# Shaping a minibinder against a helix-turn-helix regulator

## The target and its binding site

The target is a helix-turn-helix transcriptional regulator from Eubacteriales, and the sequence used may represent one domain of it. The binder is a helical miniprotein of 74 residues.

Target sequence: MNDLIKIRGRIKDLREFSDYSLEDFAAKLNMSAKEYEDYENGTKDIPIGLLYNIATALQIDPSVILFGQSPTKRYVSVVYAGKGTEIERFKGYSFLSLNSDFIDPNLEPMLVTIKEGVTPELVQHKGQEFNYVLEGSLRVIVGEKEYYLKTGDSIYFDATLPHAQIAMEKEARFLTVIQK

Starting binder sequence: SQLERDLAQLRRIFDAGDYPFAVYMAEQFSKRDPQDYDDVFRYLIRLLKSKPGLERNLRKAERLHRQFDRRYGR

Structure prediction before any mutation:
């Protein structure tokens, strides 16, 4: 997938621009250099939560990694249906940003589509997270518990707990809002 | 030189087809090394003009170039 290759290339370029060695950057992410290198070189798929942690460590907006550009600074951001920011797929995940240009956003709203058979790793990040199921059924793992959501259900949780979202059938689509 | 390395990196990103990211990195290189902003943006604009269909990226690069001109130009 071109999007995955571009994402990894951006991460490498941004790390090098920031003068981090693999070892120093891995330490900043609380992982071994080998584990981090496997993510950066494509040996392992990068979970969405790790992408956010990488962006935080680099002190950049996640959109730079996901889409290759910072949001335009604005005080009002409108995304019309079908007109959202560039869609980038990350191994069975499709993301559509619902805010590409609000100045200093505290929230990251996105539409997420997850295909059946994708088993994402558990992730953790700062802030709070809200999910609202738009289509299909979703299994959400938070901490040591699992929650089964159908269309119209929602869940709100402390994102510092380990968590993951898994499509229960062909695919699930949900709104996520992440506090940055 | 750092400028030569930066321009080579822009070329690699451009050749990979990651045009929005090429614009983003040109901005970052110019923020880090403001003495080189004009060389960086002129090179990027030349690359973007070399292919059809990059008008959105070209307009953004030109806007950024003007912003740096206002701040660091004479």
């Amino acid at each position: 997938m071109n999007d995955l290759i571009k994402i990894r290339g951006r991460i490498k370029d941004l790390r090098e621009f920031s003068d981090y060695s693999l070892e120093d950057f891995a330490a900043k992410l609380n992982m071994s250099a080998k584990e981090y290198e496997d993510y950066e070189n494509g040996t392992k798929d990068i979970p969405i939560g790790l992408l956010y942690n990488i962006a935080t460590a680099l002190q950049i907006d996640p959109s730079v990694i996901l889409f290759g550009q910072s949001p335009t600074k604005r005080y009002v951001s409108v995304v019309y249906a079908g007109k959202g920011t560039e869609i980038e797929r990350f191994k069975g995940y499709s993301f559509l940003s619902l805010n590409s240009d609000f100045i200093d956003p505290n929230l990251e709203p996105m539409l997420v589509t997850i295909k059946e058979g994708v088993t994402p790793e558990l992730v953790q990040h700062k802030g709070q997270e809200f999910n609202y199921v738009l289509e299909g059924s979703l299994r959400v793992i938070v901490g040591e518990k699992e929650y089964y959501l159908k269309t119209g259900d929602s869940i709100y949780f402390d994102a510092t707990l380990p968590h993951a979202q898994i499509a229960m059938e062909k695919e699930a689509r949900f709104l996520t809002v992440i506090q940055k | 030189s750092q400028l030569e390395r930066d321009l080579a990196q822009l070329r690699r990103i451009f050749d990979a087809g990651d045009y929005p990211f090429a614009v983003y990195m040109a901005e970052q290189f110019s923020k880090r090394d403001p003495q080189d902003y004009d060389d960086v943006f002129r090179y990027l604009i030349r690359l973007l003009k070399s292919k059809p269909g990059l008008e959105r990226n070209l307009r953004k690069a030109e806007r950024l170039h003007r912003q740096f001109d206002r701040r660091y130009g004479r």

The site includes a helical surface where the target's hydrophobic Leu14, Phe17 and Val64 lie among the charged Lys6, Arg10, Asp13 and Glu16. Adjoining it are a loop carrying Gly68 and Gln69 and a region of strands and loops that includes Ile87, Arg89 and Ser100. The starting binder meets the target mainly through helix 2 and the loop before it.

All structures and changes in binding described here are computational predictions, unconfirmed by measurement. Each mutant is compared with the current lead, which is initially the starting binder.

## Helix 2 and the residues preceding it

Following D18Q, the complex is predicted to show severely impaired binding. In the current lead, the binder's loop residue Asp18 rests against the target's Lys6 and forms a salt bridge with its Arg10. Glutamine is polar but uncharged, so it probably cannot satisfy this basic patch. The mutant has no reliably modelled binding mode and is set aside.

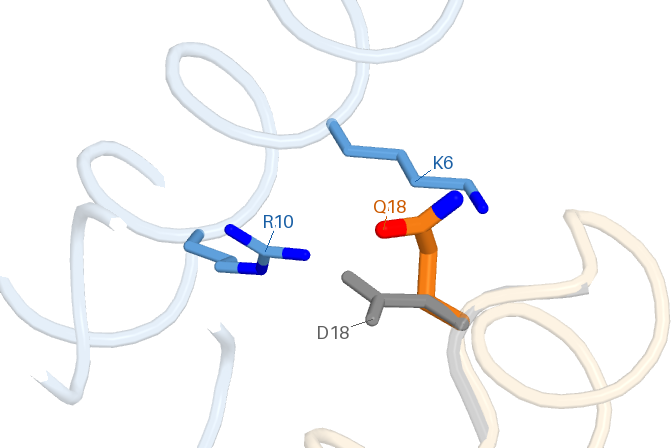
D18Q overlaid on the lead's pose near target Lys6 and Arg10, with the old side chain gray, the new one orange and target residues blue. Dashes in these pictures mark polar contacts in a single prediction; a bond that most other predictions lack is treated as absent in the text.

As a variant of the current lead, F29Y is expected to be a much weaker binder. The binder's Phe29, in helix 2, lies against the target's Phe17. Tyrosine keeps the ring but adds a hydroxyl, which may be costly in nonpolar surroundings. The mutant cannot be placed with confidence, so this explanation remains an inference.

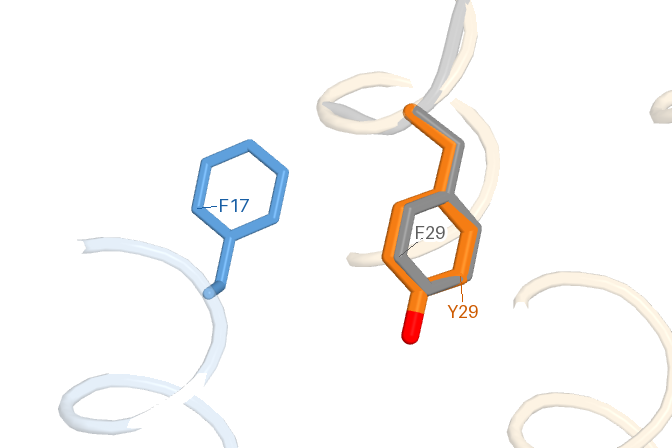
F29Y overlaid on the lead's pose beside target Phe17.

Assuming the binder acquires F21S/Y24Q, the modelled complex will be far less stable, with no dependable docking arrangement. The binder's Phe21 nestles among the target's Arg10, Asp13, Leu14, Val64 and Gly68, and shares a backbone hydrogen bond with Gly68. The binder's Tyr24 also covers Val64. Replacing both rings with smaller polar groups presumably removes much of the buried surface, although the loss cannot be divided between the mutations.

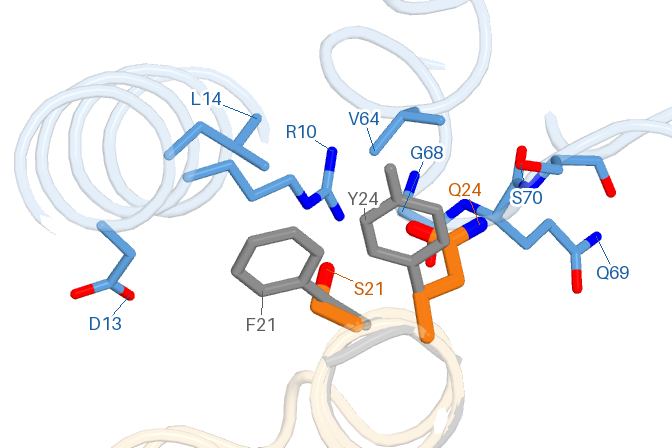
F21S/Y24Q overlaid on the lead's pose, with target residues including Arg10, Asp13, Leu14, Val64 and Gly68.

For the D18W mutant, predicted binding deteriorates sharply. Tryptophan could in principle lie along the target's Lys6 and Arg10, since aromatic rings often associate with cations. No credible complex emerges, however, suggesting that a large ring cannot replace the salt bridge made by the binder's Asp18.

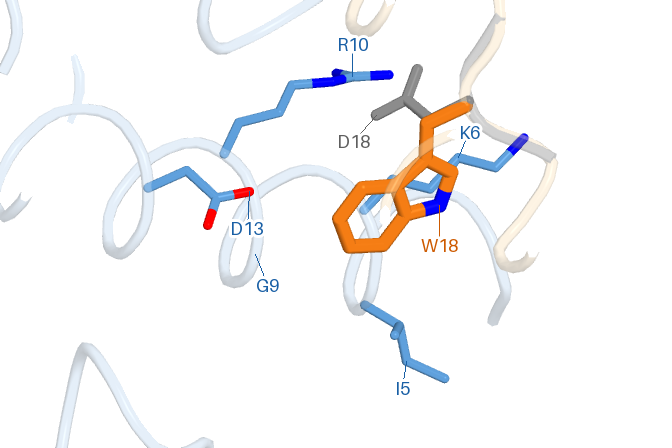
D18W overlaid on the lead's pose, with target Ile5, Lys6, Gly9, Arg10 and Asp13.

According to the model, D18Y probably lowers affinity greatly. Tyrosine offers the target's Lys6 and Arg10 both a ring and a hydroxyl, yet its binding geometry is again uncertain. Glutamine, tryptophan and tyrosine differ in size and polarity but all lack a negative charge, which makes loss of the carboxylate the simplest common explanation.

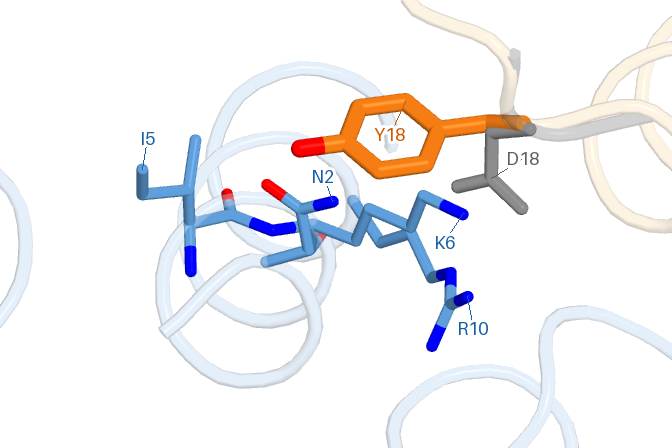
D18Y overlaid on the lead's pose, with target Asn2, Ile5, Lys6 and Arg10.

Mutant Q9D is predicted to be strongly affinity-lowering, and it yields no trustworthy pose. The binder's Gln9, in helix 1, hydrogen-bonds to the target's Asp13. An aspartate side chain is shorter, normally cannot donate a hydrogen bond and would set one negative charge against another, any of which could contribute.

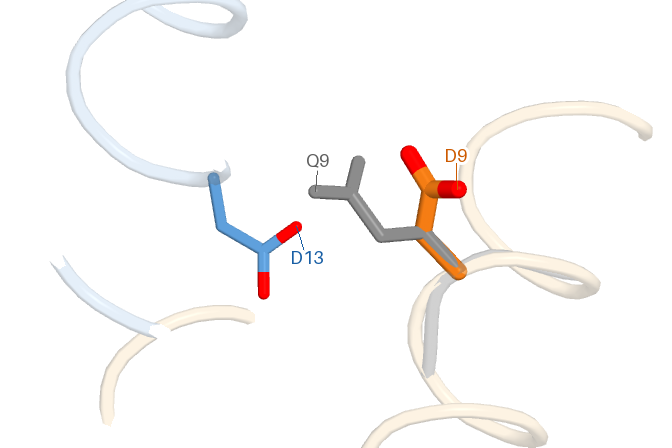
Q9D overlaid on the lead's pose opposite target Asp13.

Following Y24V/R32L, the computed complex shows greatly impaired binding and no well-defined arrangement. In the current lead, the binder's Tyr24 touches the target's Val64, and its Arg32 lies against the target's Phe17. Both replacements are hydrophobic but shorter, so they may fail to reach their partners, and leucine also gives up arginine's charge. Either mutation could be responsible. The starting binder remains the current lead.

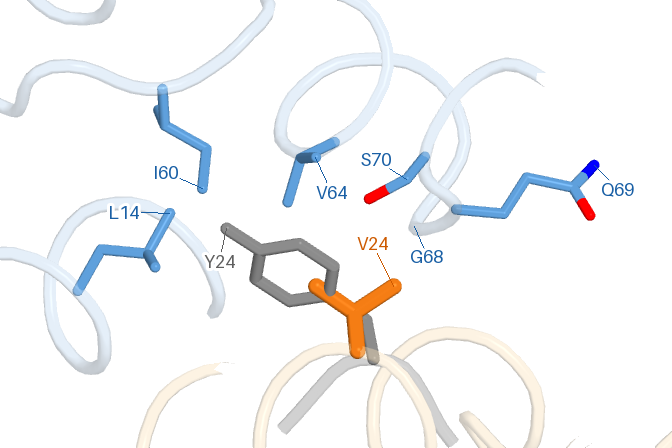
Y24V beside target residues including Leu14, Ile60, Val64 and Gly68.

## Contacts with the target's Gln69 and Asp13

As a variant of the current lead, P20D is predicted to be a stronger binder. Position 20 lies at the start of the binder's helix 2, and aspartate touches the target's Gln69 just as proline does, while the binder settles into a different position. The contact itself does not explain the gain. Removing proline's backbone constraint, or placing a small polar residue in the first helical turn, may let the helix sit more favorably. P20D is carried forward.

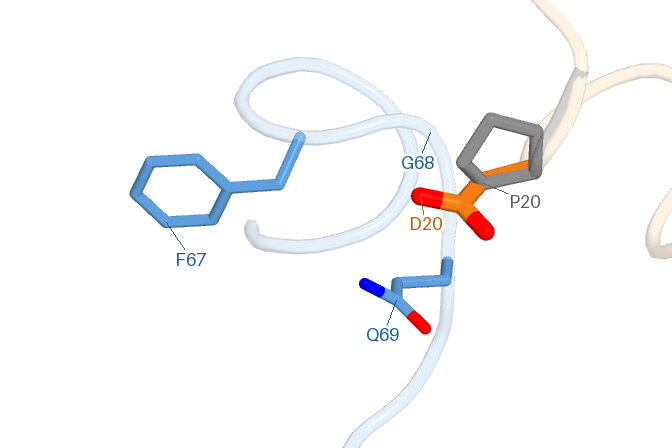
P20D near target Phe67, Gly68 and Gln69, with the previous binder overlaid on the new pose.

Assuming the binder also acquires D6N/Q9W, the complex is expected to be more stable. Both positions are in helix 1, and neither Asp6 nor Asn6 makes a consistent contact with the target. Gln9 touches and hydrogen-bonds to the target's Asp13. Trp9 preserves these interactions and extends across the target's Glu16 and Phe17, while the binder's Arg32 gains a hydrogen bond to the Phe17 backbone.

An indole combines a hydrogen-bond donor with a broad nonpolar face, which plausibly suits this boundary between acidic and aromatic residues. Neither mutation is tested alone, however, so the predicted gain belongs to the pair. The current lead now carries D6N/Q9W/P20D.

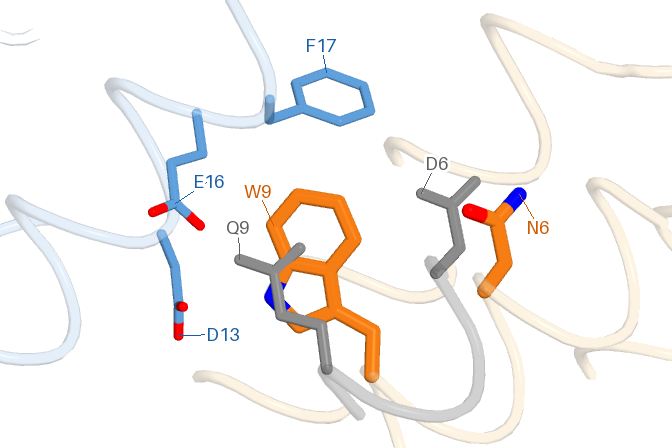
D6N/Q9W, with target Asp13, Glu16 and Phe17.

## Helix 4 and further positions along helix 2

For the K60S/G73D mutant, predicted binding persists essentially unchanged. The binder's Lys60, in helix 4, only grazes the target's Gln69, and Gly73, in the terminal loop, only brushes the target's Arg89. Neither replacement keeps a regular contact, and the new aspartate finds no salt bridge with Arg89. These glancing interactions seem to contribute little, and the current lead is retained.

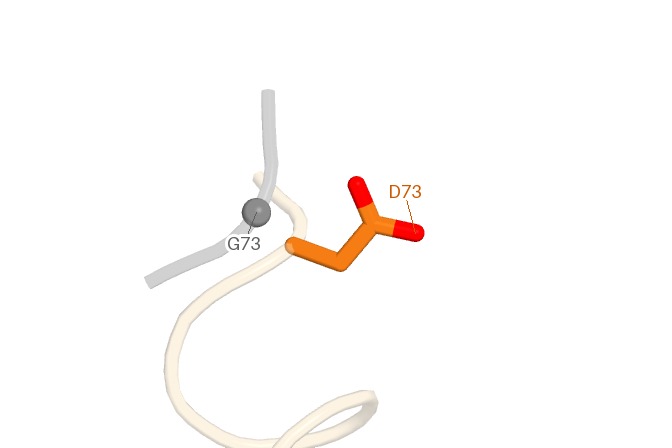
G73D, with no target residue near enough to be drawn.

According to the model, R32P probably lowers affinity. The binder's Arg32, at the end of helix 2, lies against the target's Phe17 and hydrogen-bonds to its backbone, while its own backbone bonds to the target's Thr85. Proline maintains none of these contacts, and the binder moves on the target. Because proline also tends to disrupt helices, the loss may reflect backbone strain as well as the missing side chain.

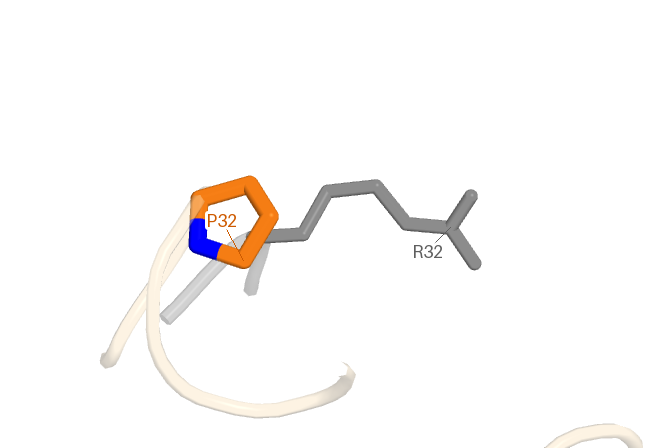
R32P, with the previous binder overlaid on the new pose and no target residue near enough to be drawn.

Mutant F29Y, now made in the D6N/Q9W/P20D background, is predicted to be affinity-lowering. Tyr29 still meets the target's Phe17, but the binder's Trp9 loses both its hydrogen bond and its packing with the target's Asp13. In helix 4, Arg63 and Gln67 gain contact with the target's Ile103, and Arg71 bonds to the backbone of the target's Ser100. These additions apparently do not compensate. The hydroxyl is disfavored in both backgrounds, perhaps because accommodating it disturbs the neighboring fit.

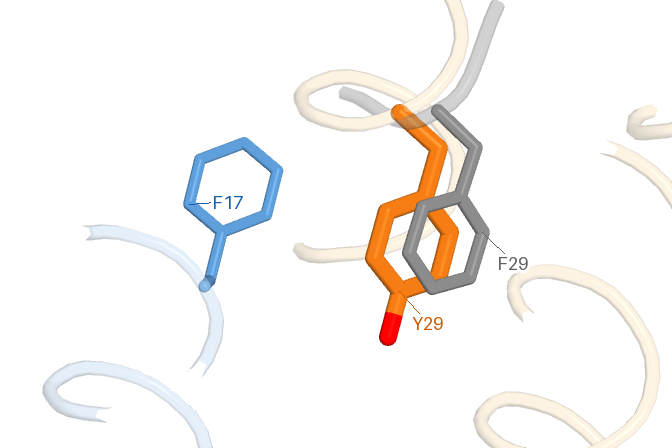
F29Y beside target Phe17.

Following R70A, the modelled complex shows about the same binding. The binder's Arg70, in helix 4, sits near the target's similarly charged Lys180, whereas alanine makes no lasting contact. Removing a like-charge pair might seem helpful, but repulsion between flexible side chains is often screened by water and may cost little here. The mutation is not kept.

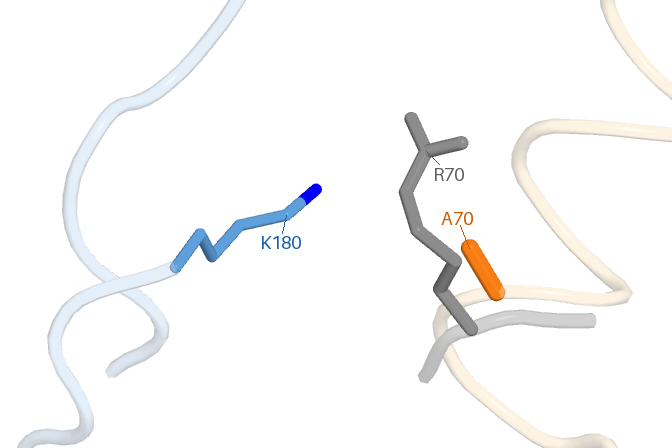
R70A near target Lys180.

As a variant of the current lead, K31A is expected to bind about equally well. The binder's Lys31, in helix 2, hydrogen-bonds to the backbone of the target's Ser100, and alanine loses this contact. Such a bond may offer little advantage over hydration, or alanine's preference for helices may offset its loss. The current lead keeps Lys31.

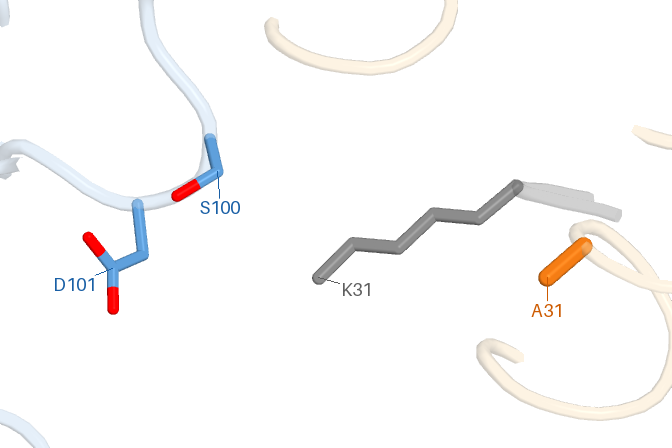
K31A near target Ser100 and Asp101.

Assuming the binder acquires D20S, the predicted complex will be roughly as stable as before. Asp20 rests against the target's Gln69, while serine makes only faint contact with Phe67, Gly68 and Gln69. Elsewhere, the binder's Arg71 comes to touch the target's Ser97. A negative charge at position 20 therefore appears unnecessary, consistent with P20D acting through helix geometry. Asp20 is retained.

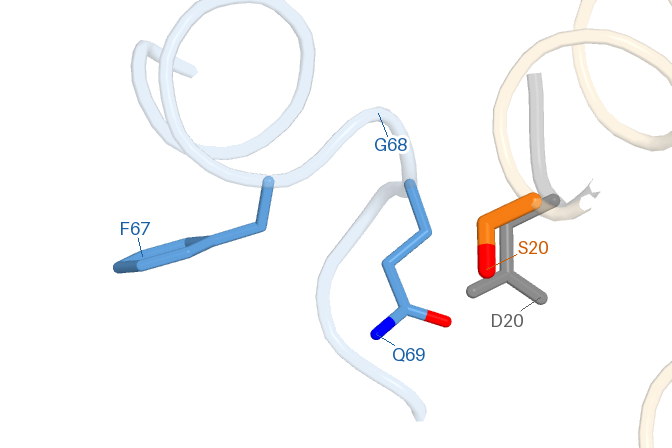
D20S near target Phe67, Gly68 and Gln69.

## What the target asks of a binder

The best design overall carries D6N/Q9W/P20D. It is predicted to bind far better than the starting binder, and its interface is modelled with confidence.

Final binder sequence: SQLERNLAWLRRIFDAGDYDFAVYMAEQFSKRDPQDYDDVFRYLIRLLKSKPGLERNLRKAERLHRQFDRRYGR

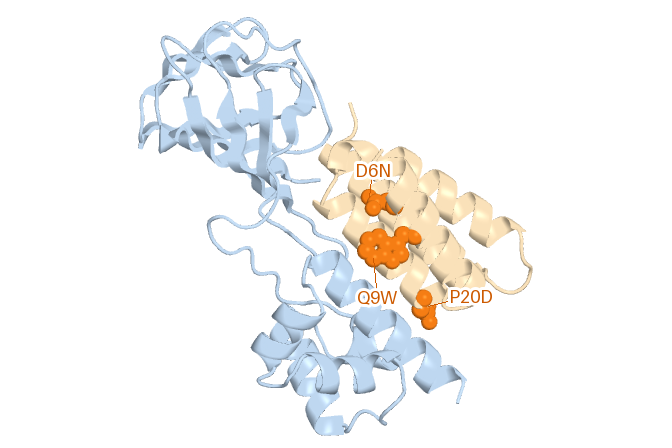
The final complex, with the target pale blue, the binder pale orange and side chains that differ from the start shown as orange spheres.

The predictions favor aspartate at binder position 18, facing the target's Lys6 and Arg10, and large aromatic residues at 21 and 24, over the target's Leu14 and Val64. The evidence for those rings comes only from double mutants. Around the target's Phe17, the modelled interface relies on the binder's Met25, Gln28, Phe29 and Arg32, although the first two are untested.

At position 9, the predictions favor a hydrogen-bond donor for the target's Asp13, with tryptophan, introduced alongside Asn6, also reaching Phe17. Position 20 suits a small polar residue, either aspartate or serine. The binder's Lys31, Lys60, Arg70 and Gly73 tolerate the replacements tried. Its Gln67, Arg71 and Tyr72 contact the target's Asp104, Glu108 and Phe95, respectively, but their importance is untested.

The predictions argue against neutralizing the binder's Asp18, placing aspartate at position 9, adding a hydroxyl to Phe29, putting proline at position 32, or shrinking Tyr24 together with either Phe21 or Arg32.